Student: The target is an Ig-like C2-type domain of human papilin: LTISGLPPTVTVPEGDTARLLCVVAGESVNIRWSRNGLPVQADGHRVHQSPDGTLLIYNLRARDEGSYTCSAYQGSQAVSRSTEVK

The starting design is a 94-residue minibinder: SSRREAERLIREIYELQLKIAGDSKEVHNAYRNLRRALRRGELKERLKNVPSLEDYQEWARIMALAHGHSPDDAKRLAKEAVDKMRKLKEVAEQ

How does it sit on the target?

Tutor: Every structure and every effect on binding here is computed rather than measured, a judgement drawn from how a predictive model rates the interface. The binder lays two helices and a loop against the target's strands and its Asn36 to Gln41 loop.

From binder helix 2, Lys25 forms a salt bridge with target Glu84, Glu26 hydrogen-bonds to target Ser34 and Thr69, and Asn29 to target Asn36. In the binder's loop, Val50 rests on target Leu38, and Pro51 on target Pro39 and Gln41. From helix 4, Tyr56 also meets target Leu38, while Trp59 hydrogen-bonds to target Ser34 and covers target Gly37 and Pro39. Further along, binder Ile62, Met63, Leu65 and Ala66 reach target Tyr73, Thr69, Ser76 and Ala78, respectively.

Student: What would you expect the binder mutation Tyr56Ala to do to the strength of binding?

Tutor: Probably weaken it greatly. The tyrosine ring lies against target Leu38, and with alanine the binder has no reliable placement. A methyl group presumably cannot reach far enough to cover that hydrophobic side chain.

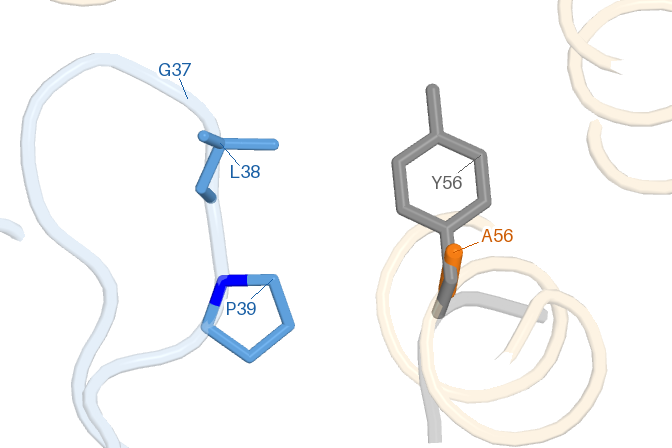
Tyr56Ala beside target Gly37, Leu38 and Pro39, with the old side chain gray, the new one orange and target residues blue. Dashes in these pictures mark polar contacts in a single prediction; the text follows the consensus of the predictions, so the two can differ.

Student: Imagine a variant that differs from the start only by Leu65Tyr. How would its affinity compare?

Tutor: Its predicted affinity is much lower. Leu65 sits against Ser76 in a target loop, whereas the tyrosine variant cannot be docked with confidence. The long, rigid ring may not fit there.

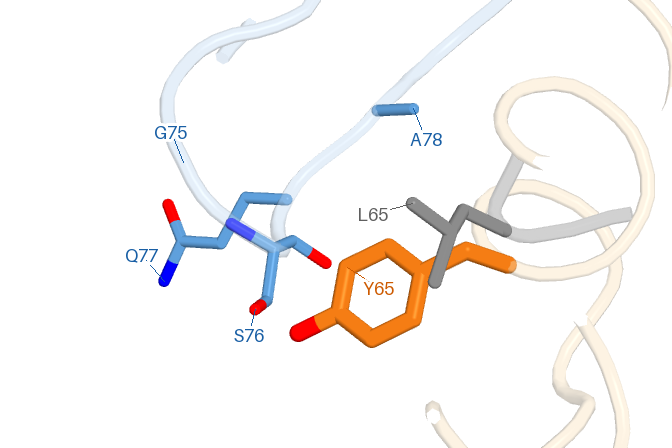
Leu65Tyr, laid onto the earlier design's pose, with target Gly75, Ser76, Gln77 and Ala78.

Student: Is binding enhanced by Leu65Arg?

Tutor: No, it is predicted to be sharply diminished. Leucine's contact with target Ser76 again gives way to an uncertain pose. Arginine and tyrosine are both longer and more polar than leucine, so either property could be the trouble.

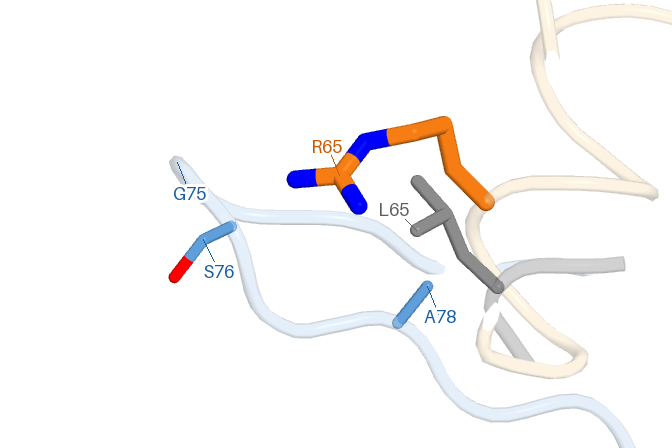
Leu65Arg with target Gly75, Ser76 and Ala78.

Student: Is Ala81Met likely to be harmful to binding?

Tutor: No, it is expected to be neutral. This position is in helix 5, where neither alanine nor the longer methionine keeps a steady contact with the target. Alanine stays.

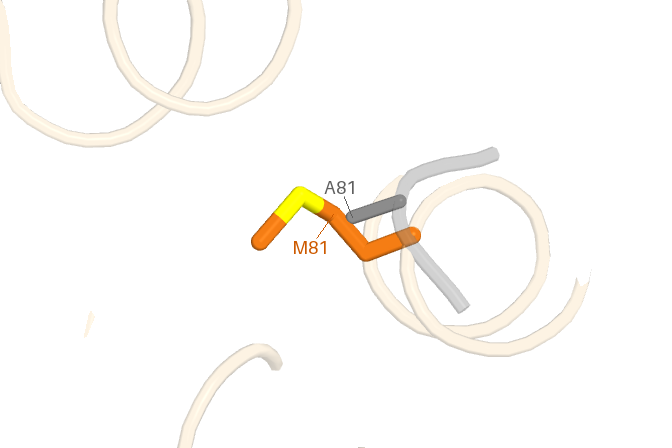
Ala81Met, with no target residue close enough to draw.

Student: Is Leu47Phe an upgrade?

Tutor: No, more of a predicted sidegrade. Neither leucine nor phenylalanine at this helix 3 position consistently touches the target, so the ring seems to offer the interface nothing.

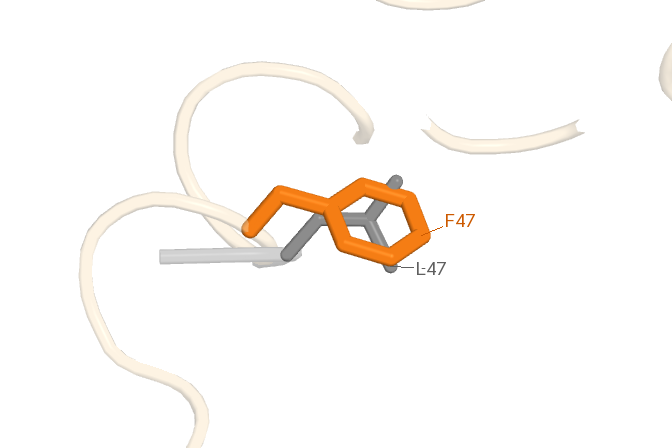
Leu47Phe, with no target residue near enough to appear.

Student: What would you expect from Pro51Ile, if anything?

Tutor: Probably no real change in binding. Proline in the binder's loop touches target Pro39 and Gln41, while isoleucine leans on target Leu38 instead. That looks like an even trade of contacts, and the start remains the current lead.

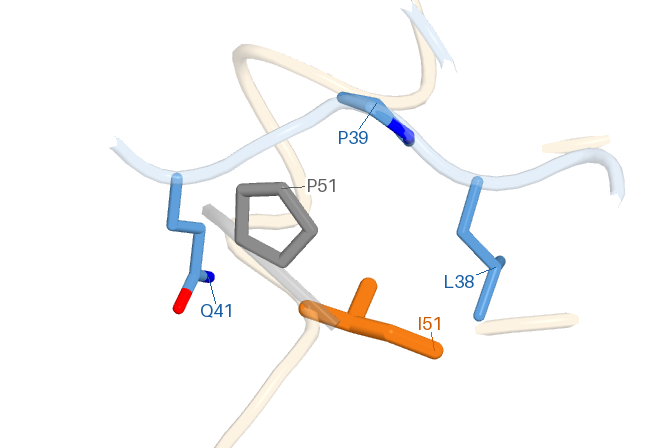
Pro51Ile with target Leu38, Pro39 and Gln41.

Student: Suppose the only difference is Ala66His. How would affinity compare?

Tutor: It is predicted to be far lower. Ala66 in helix 4 fits against Ala78 and Val79 on a target strand, and with histidine no convincing complex emerges. A spot that suits a methyl group probably has no room for a ring.

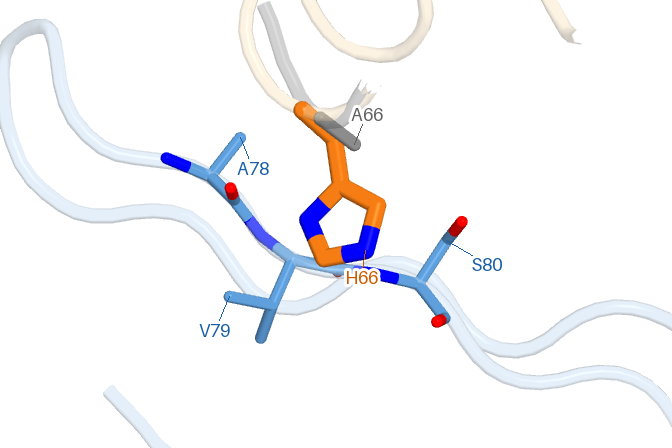
Ala66His, laid onto the earlier design's pose, with target Ala78, Val79 and Ser80.

Student: Does Ala66Val enhance binding?

Tutor: No, modelled binding is diminished, though less than with histidine. Alanine's fit against target Ala78 and Val79 is again replaced by an uncertain placement. Even modest extra bulk seems unwelcome, and valine's branching near the backbone also suits helices poorly.

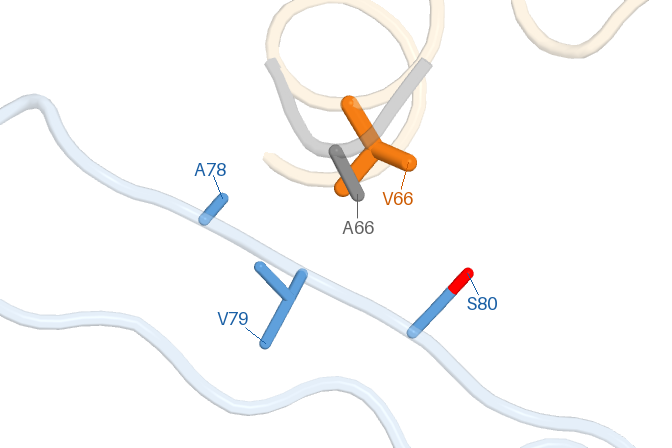
Ala66Val with target Ala78, Val79 and Ser80.

Student: Is Ala30Leu likely to be harmful?

Tutor: No, it is predicted to be highly beneficial. Alanine in helix 2 only grazes target Asn36 and Gly37, but leucine reaches target Leu38, plausibly burying more of that hydrophobic side chain. Binder Glu26 also gains packing against target Ser34 and Ser67 and a hydrogen bond to the backbone of target Thr69. This variant becomes the current lead.

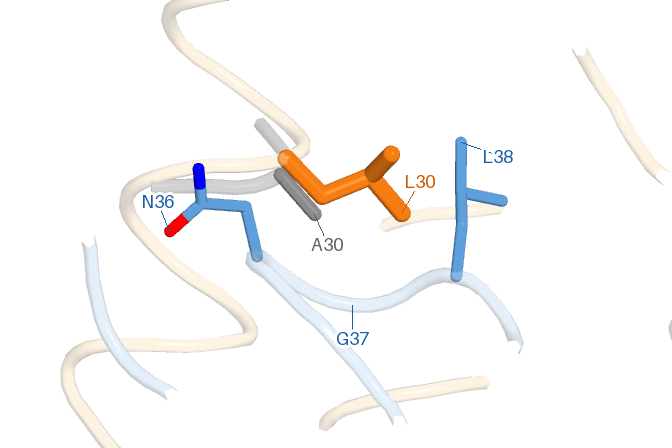
Ala30Leu with target Asn36, Gly37 and Leu38.

Student: With Leu30 carried forward, is Leu65Ala an upgrade?

Tutor: No, a predicted downgrade. Leucine's contact with target Ser76 disappears, and alanine merely brushes target Ala78. Together with tyrosine and arginine, this suggests that the position needs a medium-sized nonpolar side chain, long enough to reach the loop without crowding it.

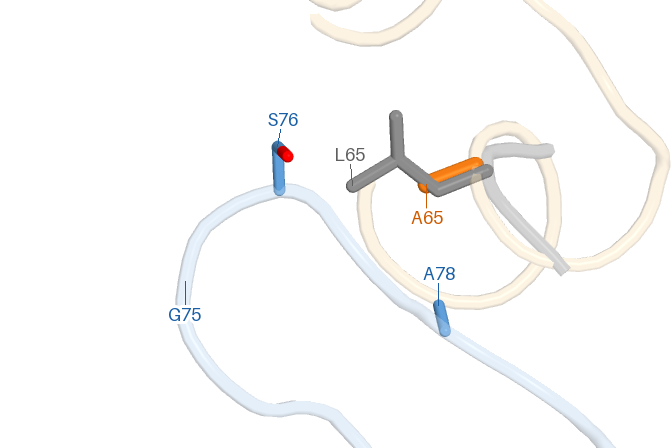
Leu65Ala with target Gly75, Ser76 and Ala78.

Student: What should Asp55Asn do to the strength of binding?

Tutor: Probably nothing. Aspartate in helix 4 makes only glancing contact with target Arg32 and Pro39, while asparagine hydrogen-bonds to that arginine. The new bond may just offset the loss of a negative charge near a positive one. Aspartate is retained.

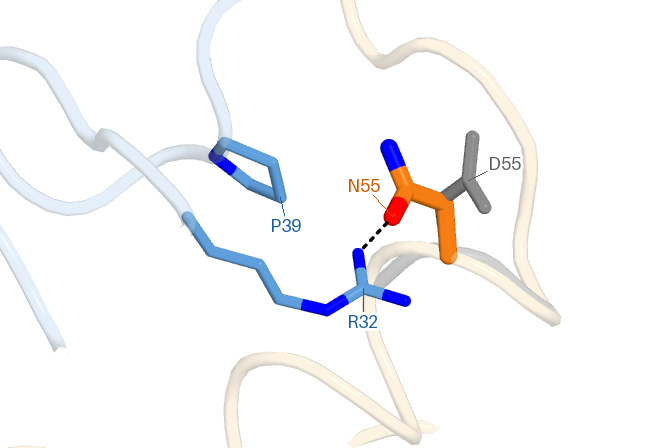
Asp55Asn with target Arg32 and Pro39.

Student: Imagine the current lead with only Leu30Met added. How would its affinity compare?

Tutor: The computed affinity is lower. Methionine still meets target Leu38 and also touches target Gly37, and binder Asp55 gains a salt bridge to target Arg32, so the contacts do not explain the drop. Perhaps branched leucine fits more snugly than a flexible chain.

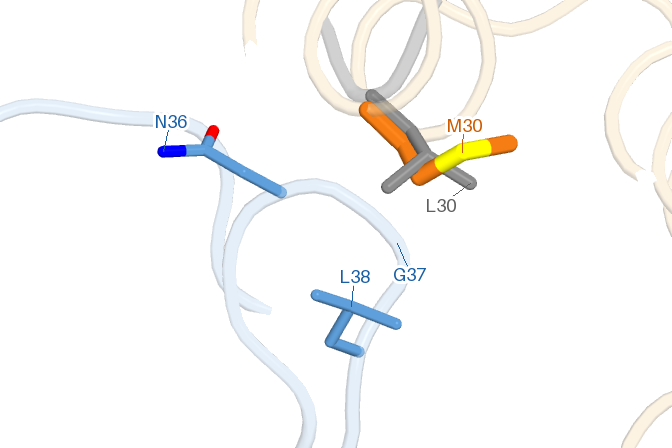
Leu30Met with target Asn36, Gly37 and Leu38.

Student: Is binding enhanced in the Glu26His variant?

Tutor: No, it is predicted to be diminished. Glutamate in helix 2 hydrogen-bonds to target Ser34 and Thr69 and lies against target Ser34 through Gly37 and Ser67. Histidine keeps those contacts with some reshuffled bonds to the target backbone, and binder Leu30 picks up target Gly37. Nothing there clearly accounts for the loss.

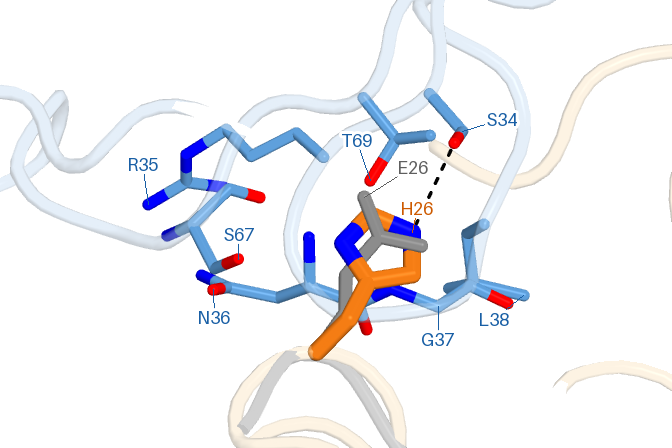
Glu26His with target Ser34 through Leu38, Ser67 and Thr69.

Student: Is Asn33Ser likely to hurt binding?

Tutor: Yes, it is expected to be very harmful. Asparagine in helix 2 only skims target Asn36, and serine holds no steady contact. Elsewhere, binder Tyr56 loses target Pro39 while binder Leu30 gains target Gly37. These shifts seem small for so large an effect, so asparagine may help indirectly to seat the binder on the loop.

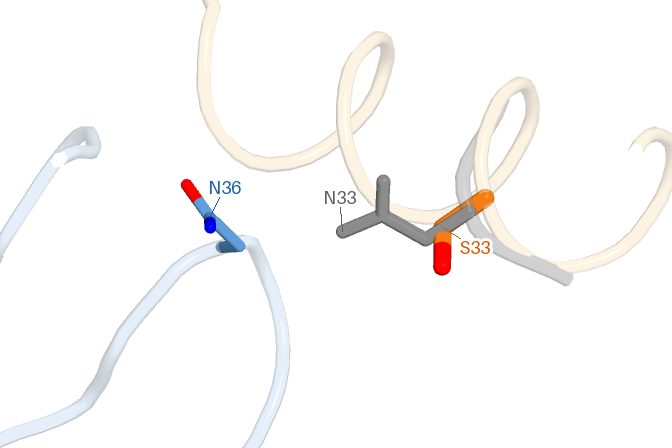
Asn33Ser with target Asn36.

Student: Is Glu26Ala an upgrade?

Tutor: Yes, a predicted upgrade. Alanine gives up glutamate's hydrogen bonds, including those to target Ser34 and Thr69, and simply rests on target Asn36, while binder Met63 gains contact with target Ser80. Burying a larger polar group, whether glutamate or histidine, may cost more in crowding and lost water contacts than its bonds repay. Ala26 joins Leu30 in the current lead.

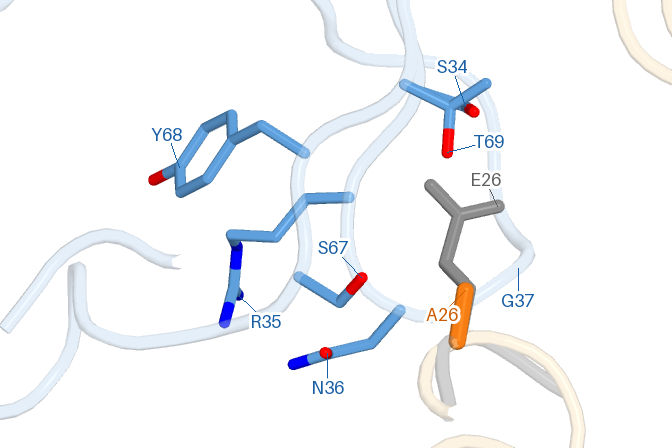
Glu26Ala with target Ser34 through Gly37 and Ser67 through Thr69.

Student: How would you expect Leu30Asn to affect binding?

Tutor: It would probably weaken it. Leucine presses against target Leu38, whereas asparagine hardly reaches that residue or target Asn36. The two side chains are similar in size, which points to hydrophobic character, and the alanine and methionine results suggest that reach and shape matter too.

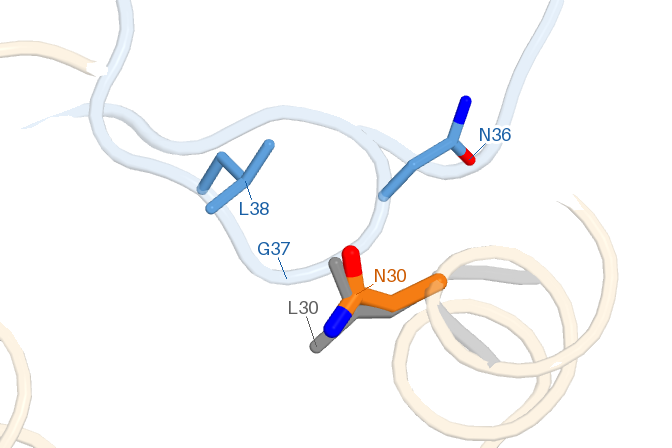
Leu30Asn with target Asn36, Gly37 and Leu38.

Student: If a variant differs from the current lead only by Gln17Leu, how does its affinity compare?

Tutor: It comes out lower in the prediction. Gln17 reaches from helix 1 to hydrogen-bond with the backbone of target Gly37. Leucine's side chain cannot make that bond and finds no lasting contact in its place, which likely explains the loss.

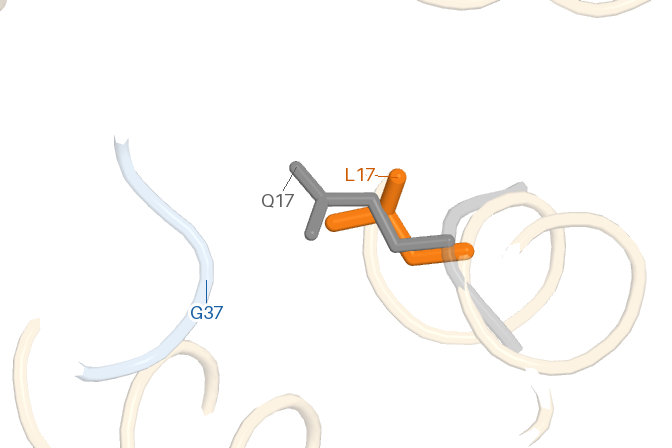
Gln17Leu with target Gly37.

Student: Is binding enhanced by Met63Ser?

Tutor: No, modelled binding is essentially unaltered. Methionine in helix 4 lies across target Thr69 and Ser80, while serine just grazes target Ser71. Covering these small polar strand residues apparently contributes little. The current lead keeps methionine.

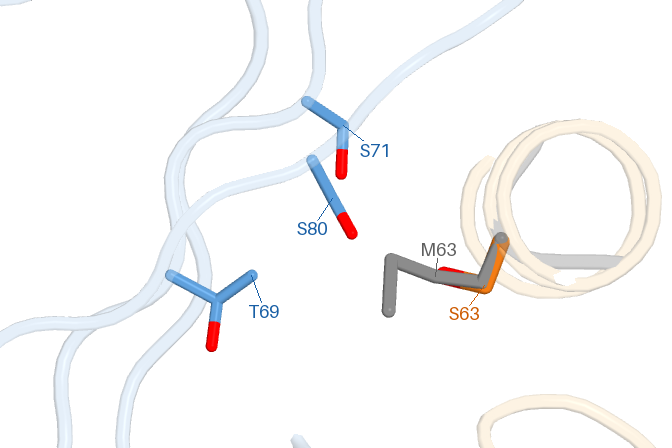
Met63Ser with target Thr69, Ser71 and Ser80.

Student: Is Asn49Leu likely to be harmful?

Tutor: No, it is predicted to be beneficial. Asparagine in helix 3 has no steady target contact, but leucine settles against target Leu38. Binder Asp55 also gains a salt bridge and a backbone hydrogen bond with target Arg32, while binder Pro51 loses target Pro39 and binder Glu58 loses target Arg32. Extra hydrophobic cover is the likely benefit, though those shifts may contribute. This mutation is kept.

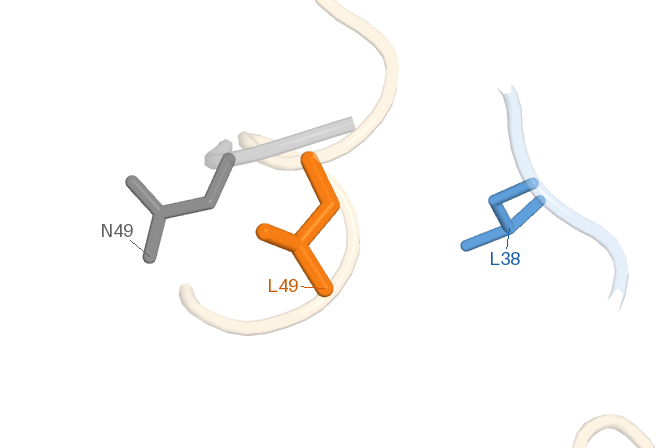
Asn49Leu with target Leu38.

Student: Which design is best overall?

Tutor: The one carrying Glu26Ala, Ala30Leu and Asn49Leu. It is predicted to bind far better than the start, and its interface is modelled with confidence. Its sequence is: SSRREAERLIREIYELQLKIAGDSKAVHNLYRNLRRALRRGELKERLKLVPSLEDYQEWARIMALAHGHSPDDAKRLAKEAVDKMRKLKEVAEQ

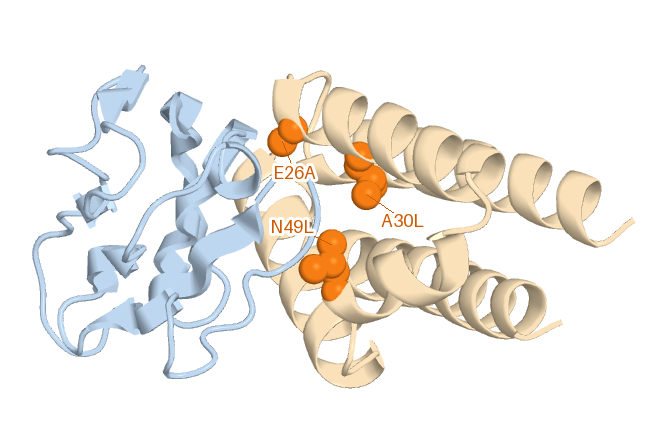
The final complex, with the target pale blue, the binder pale orange and the side chains that differ from the start as orange spheres.

Student: So what does this target want from a binder?

Tutor: Above all, the predictions favor hydrophobic side chains around target Leu38, supplied by binder Leu30, Leu49, Val50 and Tyr56. Leucine outperforms alanine, methionine and asparagine at position 30, and trimming the ring at 56 is very costly. Binder Trp59 covers the same target loop, though no variant tests it.

Around that loop, they favor a small side chain at binder position 26, a glutamine at 17 that can bond to the target backbone, and asparagine at 33, although its role is unclear. On helix 4, they favor a medium-sized leucine at 65 against target Ser76 and a small alanine at 66 against target Ala78 and Val79. Binder positions 47, 51, 55, 63 and 81 each tolerate the one substitution tried.

The predictions argue against added bulk at 66, against long polar or very short side chains at 65, and against glutamate or histidine at 26, where a rich set of hydrogen bonds fares worse than a simple methyl group.